Changes to a minibinder against a Prochlorococcus TIR domain

A tryptophan at the very end of the target chain offered a broad aromatic surface at the binding site of this TIR domain from Prochlorococcus. The site also included a proline-containing loop and strands bearing both hydrophobic and charged side chains.

The target sequence was: MNEEHWLINSSRSRVKRFMRNRQNKDKFFEYMFIDSGKIVGILGQQPPVITTREELKIDEAREEWKKFISQGWRKTKVVW

The starting binder, a helical protein of 91 residues, was: GKASPSQRRFAFDARRASALYREAQRVLRRFSRRKRDPRDFREMRRFLAPLVAASGGVDSSDVFEFLDFLSEDELVEYFRRYLRYLRKFLA

Backbone model:
């Protein structure tokens, strides 16, 4: 329930959060939210301001993750 | 060494952050174990949005829209993370 996976871009200006949508009760598929946000605050330590949220099936979200990695995004720990 | 302009802004924000941190703790405590009253979460968003916007350099209406699409559990967790951020400025 509290599992979040974060990507940060190479310039360290933007983040994406991948997180299960546990409220979606579809019996055939599990879904993830992909939140896109901006890194803000002193030293980038303020919790990011999320600007958009997408909902994708887990397999589609997994492909998005691979795409962002190939574009230079890196997994990051939560510092916020 | 002399403090830079951003370090001087940081020191000013720290004094404001201490007062805001205490007020934010009082707000969060009201929601801690009680029934999930929608008015409480609306109040939490109204309290939080201008703070997040000011410290982040973004428009408060954009922050309010963001906070509004969070679930209640997500909103509480975001609030806690923001408090942790504010605590870094306590003197």
């Amino acid at each position: 329930m509290n599992e979040e996976h974060w990507l940060i871009n190479s310039s360290r200006s933007r983040v994406k959060r991948f997180m299960r949508n546990r409220q979606n009760k579809d019996k055939f598929f599990e879904y993830m939210f992909i939140d896109s946000g901006k890194i803000v605050g002193i030293l980038g330590q303020q919790p990011p301001v999320i600007t958009t949220r997408e909902e994708l099936k887990i397999d589609e979200a997994r492909e998005e993750w691979k795409k962002f990695i190939s574009q230079g995004w890196r997994k990051t720990k939560v510092v916020w | 060494g002399k403090a830079s302009p951003s370090q001087r802004r940081f020191a000013f924000d720290a004094r404001r952050a201490s007062a805001l941190y205490r007020e934010a703790q009082r707000v969060l405590r009201r929601f801690s174990r009680r029934k999930r009253d929608p008015r409480d979460f609306r109040e939490m968003r109204r309290f939080l949005a201008p703070l997040v916007a000011a410290s982040g350099g973004v428009d408060s209406s954009d922050v309010f829209e963001f906070l509004d699409f969070l679930s209640e559990d997500e909103l509480v967790e975001y609030f806690r993370r923001y408090l942790r951020y504010l605590r870094k400025f306590l003197a």

All structures and effects on binding described here were computed, and none was measured. Each mutant was compared with the reference, meaning the best design up to that point.

The first mutant combined F69I and R81E. In the binder's fourth helix, F69 lay against target I50 and R53; in its fifth, R81 formed a salt bridge with target E4 and packed on P47 and W80, near the like-charged R17. The mutant scored far below the reference. It had no reliable pose, and although a glutamate might repel E4, neither change could be blamed separately.

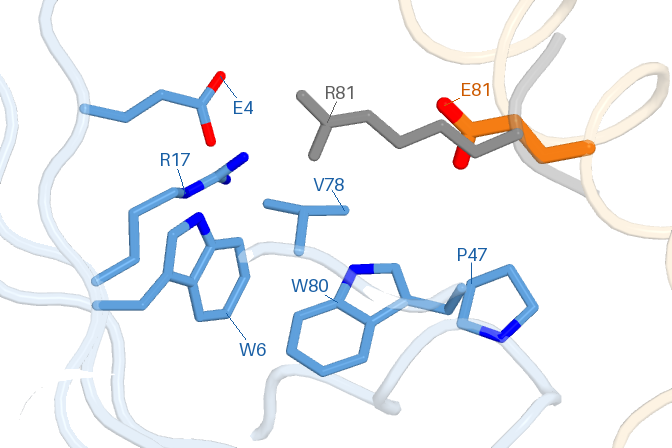
R81E among target E4, W6, R17, P47, V78 and W80, with the old side chain gray, the new one orange and target residues blue. These views use one predicted model apiece and draw its polar contacts as dashes; the text goes by what most predictions agree on, which may be fewer bonds.

F69D put a carboxylate in place of the ring that met I50 and R53. It was predicted to weaken binding greatly. No convincing complex emerged, suggesting that any attraction to R53 could not replace hydrophobic packing.

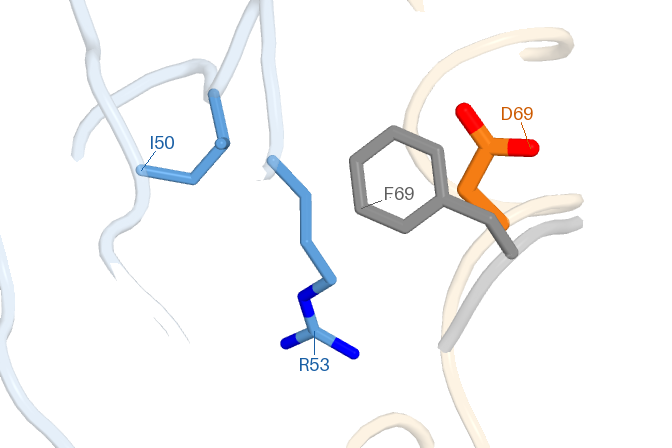
F69D laid onto the earlier design's pose, with target I50 and R53.

L70A shortened a binder loop residue that only grazed target R17 and R53. This mutant fell far below the reference. The alanine made no lasting target contact, and binder F66 lost V49, despite new contacts elsewhere. The leucine may have supported the binder's own structure.

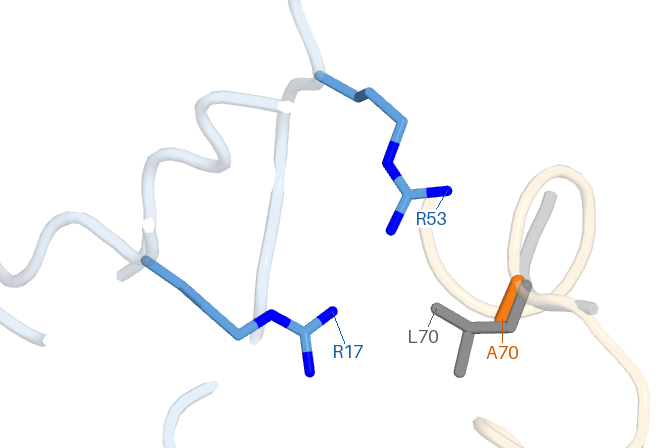
L70A with target R17 and R53.

Y82W enlarged a fifth-helix ring that rested on target Q46 and P47. The model predicted weaker binding. The tryptophan also reached V49, but the binder shifted, and its V52, S55 and G56 lost their hydrogen bonds to Q46. New contacts with K38, V49 and T51 apparently did not compensate.

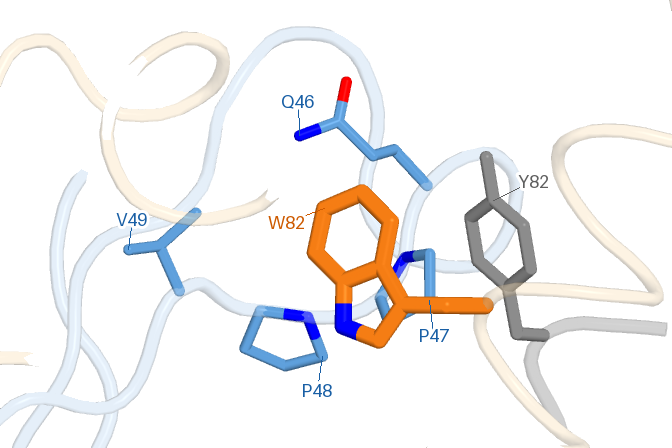
Y82W with target Q46, P47, P48 and V49.

F69Y added a hydroxyl to the ring beside I50 and R53. The mutant scored well below the reference, by a large margin, and could not be docked with confidence. As with aspartate, the position seemed intolerant of a polar group.

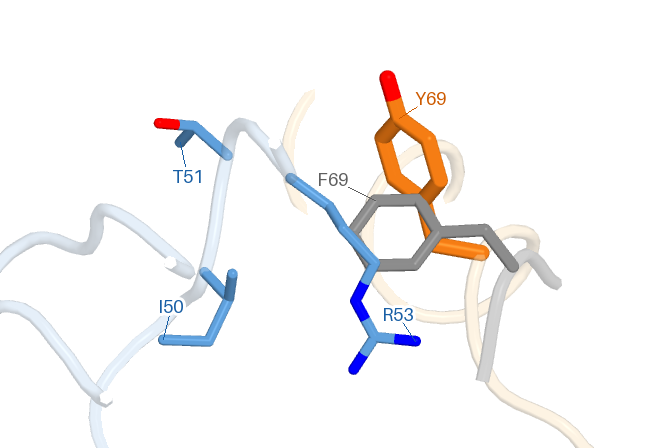
F69Y with target I50, T51 and R53.

F66Y was next paired with L70A, altering a fourth-helix ring that packed on target V49 and I50 and the leucine near R17 and R53. A large loss of binding was predicted. The pose was uncertain, and since L70A had already been costly alone, the tyrosine's part remained unclear.

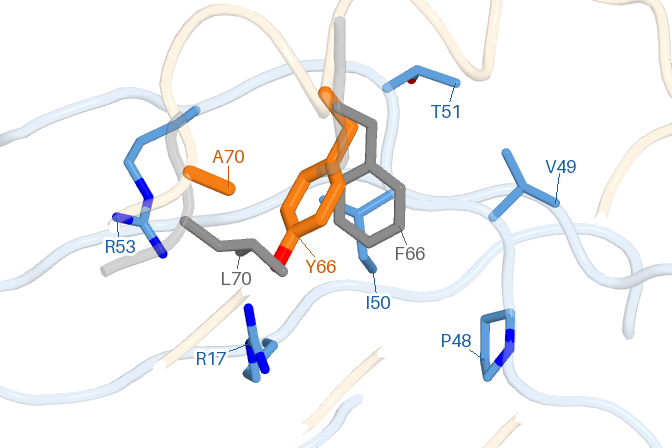
F66Y and L70A with target R17, P48, V49, I50, T51 and R53.

R9E reversed a charge in the binder's first helix, at a position with no persistent target contact. It scored above the reference and was carried forward. The glutamate made no such contact either, so the contacts did not explain the gain; better charge balance in this arginine-rich binder was one possibility.

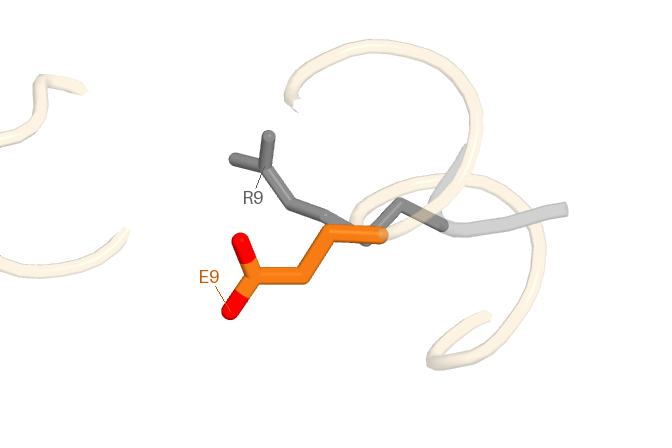
R9E, with no target residue close enough to be drawn.

F66Y was then made alone in the new reference, at the ring covering V49 and I50. It was predicted to weaken binding sharply. The tyrosine kept only I50, and binder F10 lost a contact with target I42. In this pose the hydroxyl seemingly found no partner.

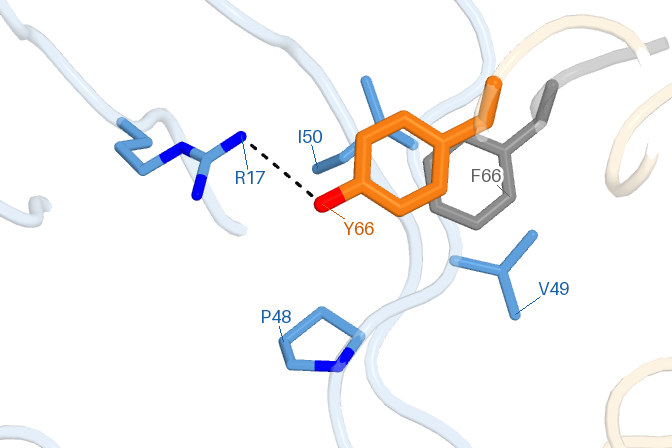
F66Y with target R17, P48, V49 and I50.

R81A and K88R altered the arginine that bridged to E4 and a fifth-helix lysine that hydrogen-bonded to target Q45. Together they scored below the reference. R88 kept the bond and A81 still touched P47 and W80, while other binder residues gained contact with W80. The missing salt bridge was a plausible, though unisolated, cause.

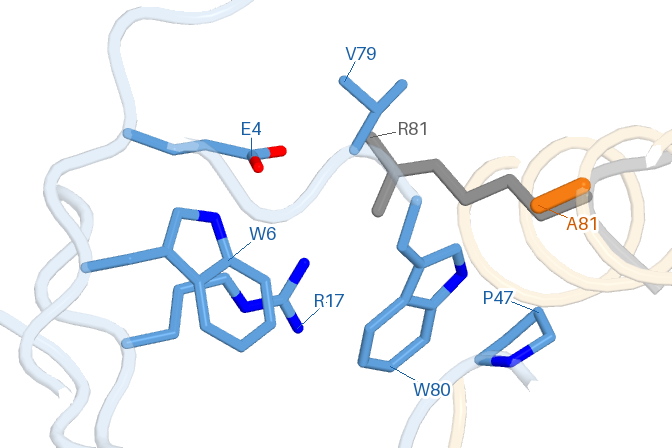
R81A with target E4, W6, R17, P47, V79 and W80.

Another mutant joined F66Y to Y82W, changing both the ring on V49 and I50 and the ring on Q46 and P47. The pair was predicted to strengthen binding, and this mutant became the reference. The binder shifted, with W82 reaching V49 and Y66 hydrogen-bonding to target D35 while packing on D35, I50, T51 and R53. The backbones of binder G56 and F69 bonded to K38 and R53, respectively, as V52 and S55 released Q46. Each change had scored lower alone, though Y82W was tested before R9E. The tryptophan probably favored a pose in which the tyrosine hydroxyl had a partner.

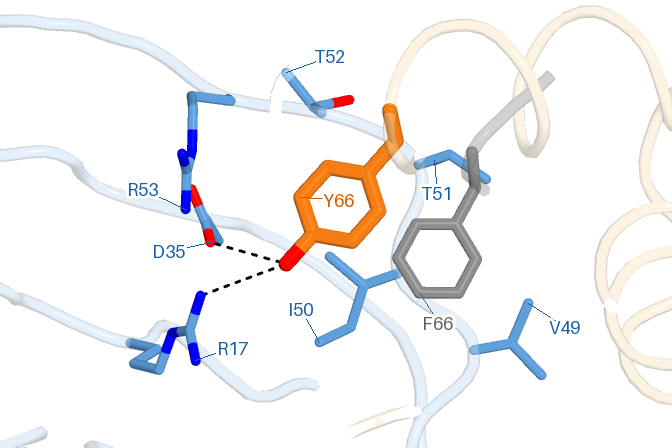
F66Y with target R17, D35, V49, I50, T51, T52 and R53.

G56A added a methyl group in the binder's third helix, where the glycine backbone bonded to K38. The mutant scored far below the reference. Alanine retained that bond and packed on K38 and V49, but the F69 bond to R53 disappeared, as did contacts of binder D73 and E74 with target M1. Even this small bulk may have displaced the binder.

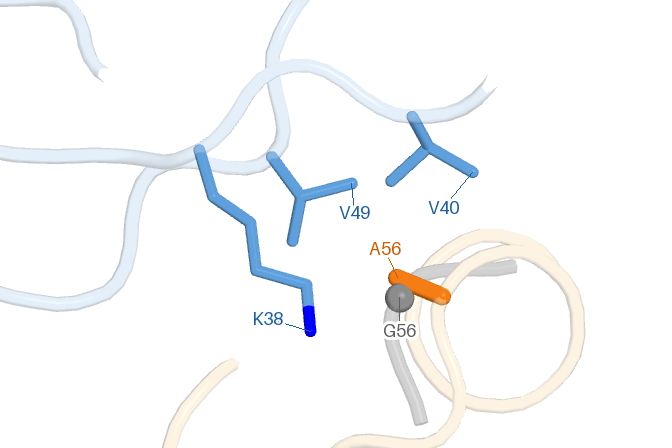
G56A with target K38, V40 and V49.

Q7V, at a first-helix position with no steady contact, accompanied L70A, whose leucine now brushed R17, D35 and R53. Predicted binding was much weaker. V7 stayed clear of the target, A70 only skimmed R53, and Y66 lost D35. This fitted a supporting role for the leucine, although Q7V could have contributed.

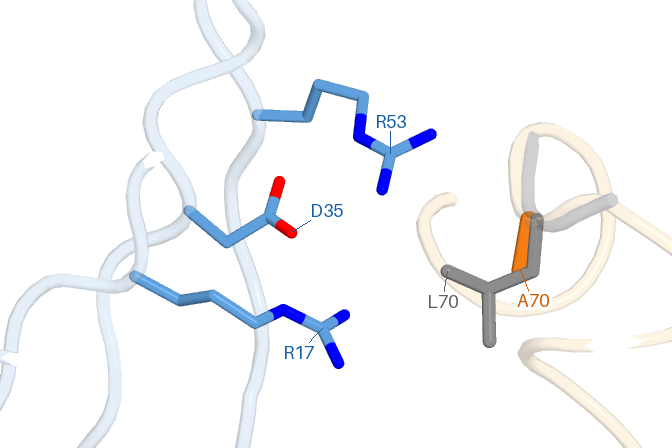
L70A with target R17, D35 and R53.

E77A trimmed a fifth-helix glutamate that packed on target M1. The result lay far below the reference. Positions 73, 74 and 77 all lost M1, and binder Y78 lost its hydrogen bond to the I50 backbone, so the longer side chain probably helped seat this helix.

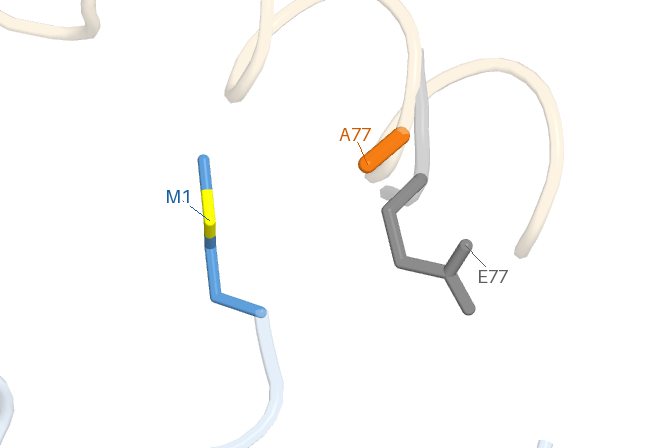
E77A with target M1.

E74H replaced a fifth-helix glutamate that formed salt bridges with R17 and R53 and packed on M1 and M19, near the like-charged D35. It was predicted to weaken binding substantially. Histidine retained only M19, and the bonds from binder R84 and K88 to the W80 and Q45 backbones also vanished. A largely neutral ring presumably could not satisfy the target's arginines.

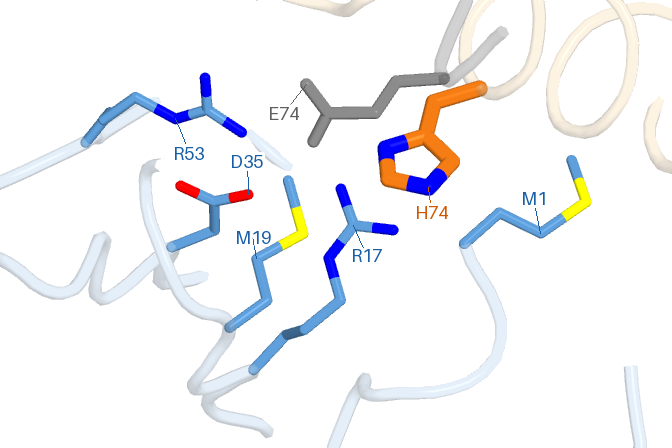
E74H with target M1, R17, M19, D35 and R53.

P5V, at a first-helix position without a stable contact, was combined with R81A at the bridge to E4. The mutant scored far below the reference. V5 gained no contact, A81 kept P47 and W80, and E74 and K88 lost M1 and Q45, respectively. Loss of the salt bridge again offered an explanation, but P5V was never tested separately.

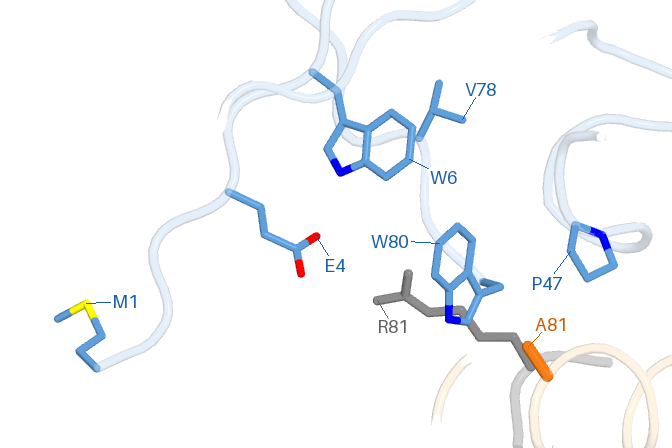
R81A with target M1, E4, W6, P47, V78 and W80.

G56A and E74H together altered the glycine at K38 and the glutamate between R17 and R53. The prediction was for far weaker binding. No dependable pose was found, consistent with the cost of each change alone.

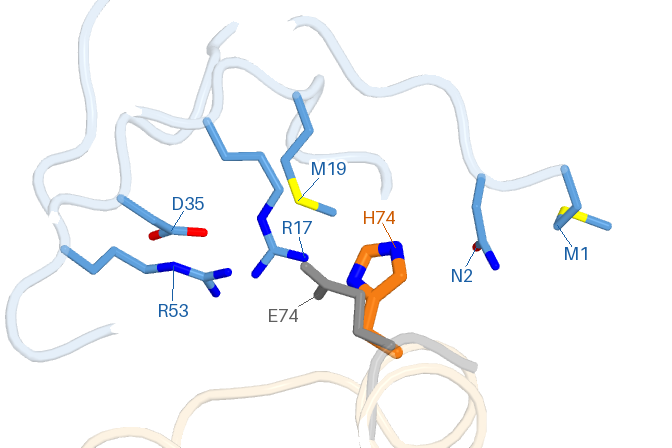
E74H with target M1, N2, R17, M19, D35 and R53.

The best design carried R9E, F66Y and Y82W. It scored far above the starting binder, and its interface was predicted with confidence.

Its sequence was: GKASPSQREFAFDARRASALYREAQRVLRRFSRRKRDPRDFREMRRFLAPLVAASGGVDSSDVFEYLDFLSEDELVEYFRRWLRYLRKFLA

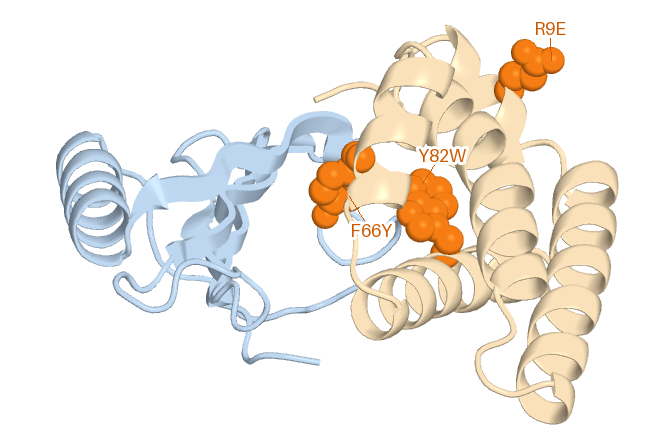
The whole final complex, with the target pale blue, the binder pale orange and side chains differing from the start as orange spheres.

Overall, the predictions favored an aromatic face against the target's Q45 to R53 stretch. Binder Y66 at D35 and W82 on Q46, P47 and V49 were favored as a pair, while Y78 bonded to the target backbone and Y85 covered the loop. Around this face, the predictions favored glutamate at binder position 74 for R17 and R53, glutamate at 77 against M1 and, less certainly, arginine at 81 for E4 and W80. They also favored phenylalanine at 69, leucine at 70, glycine at 56 beside K38 and, away from the interface, glutamate at 9. The changes to avoid were polar groups at 69, added bulk at 56, shortening at 70 or 77, loss of the charge at 74, and either F66Y or Y82W without the other.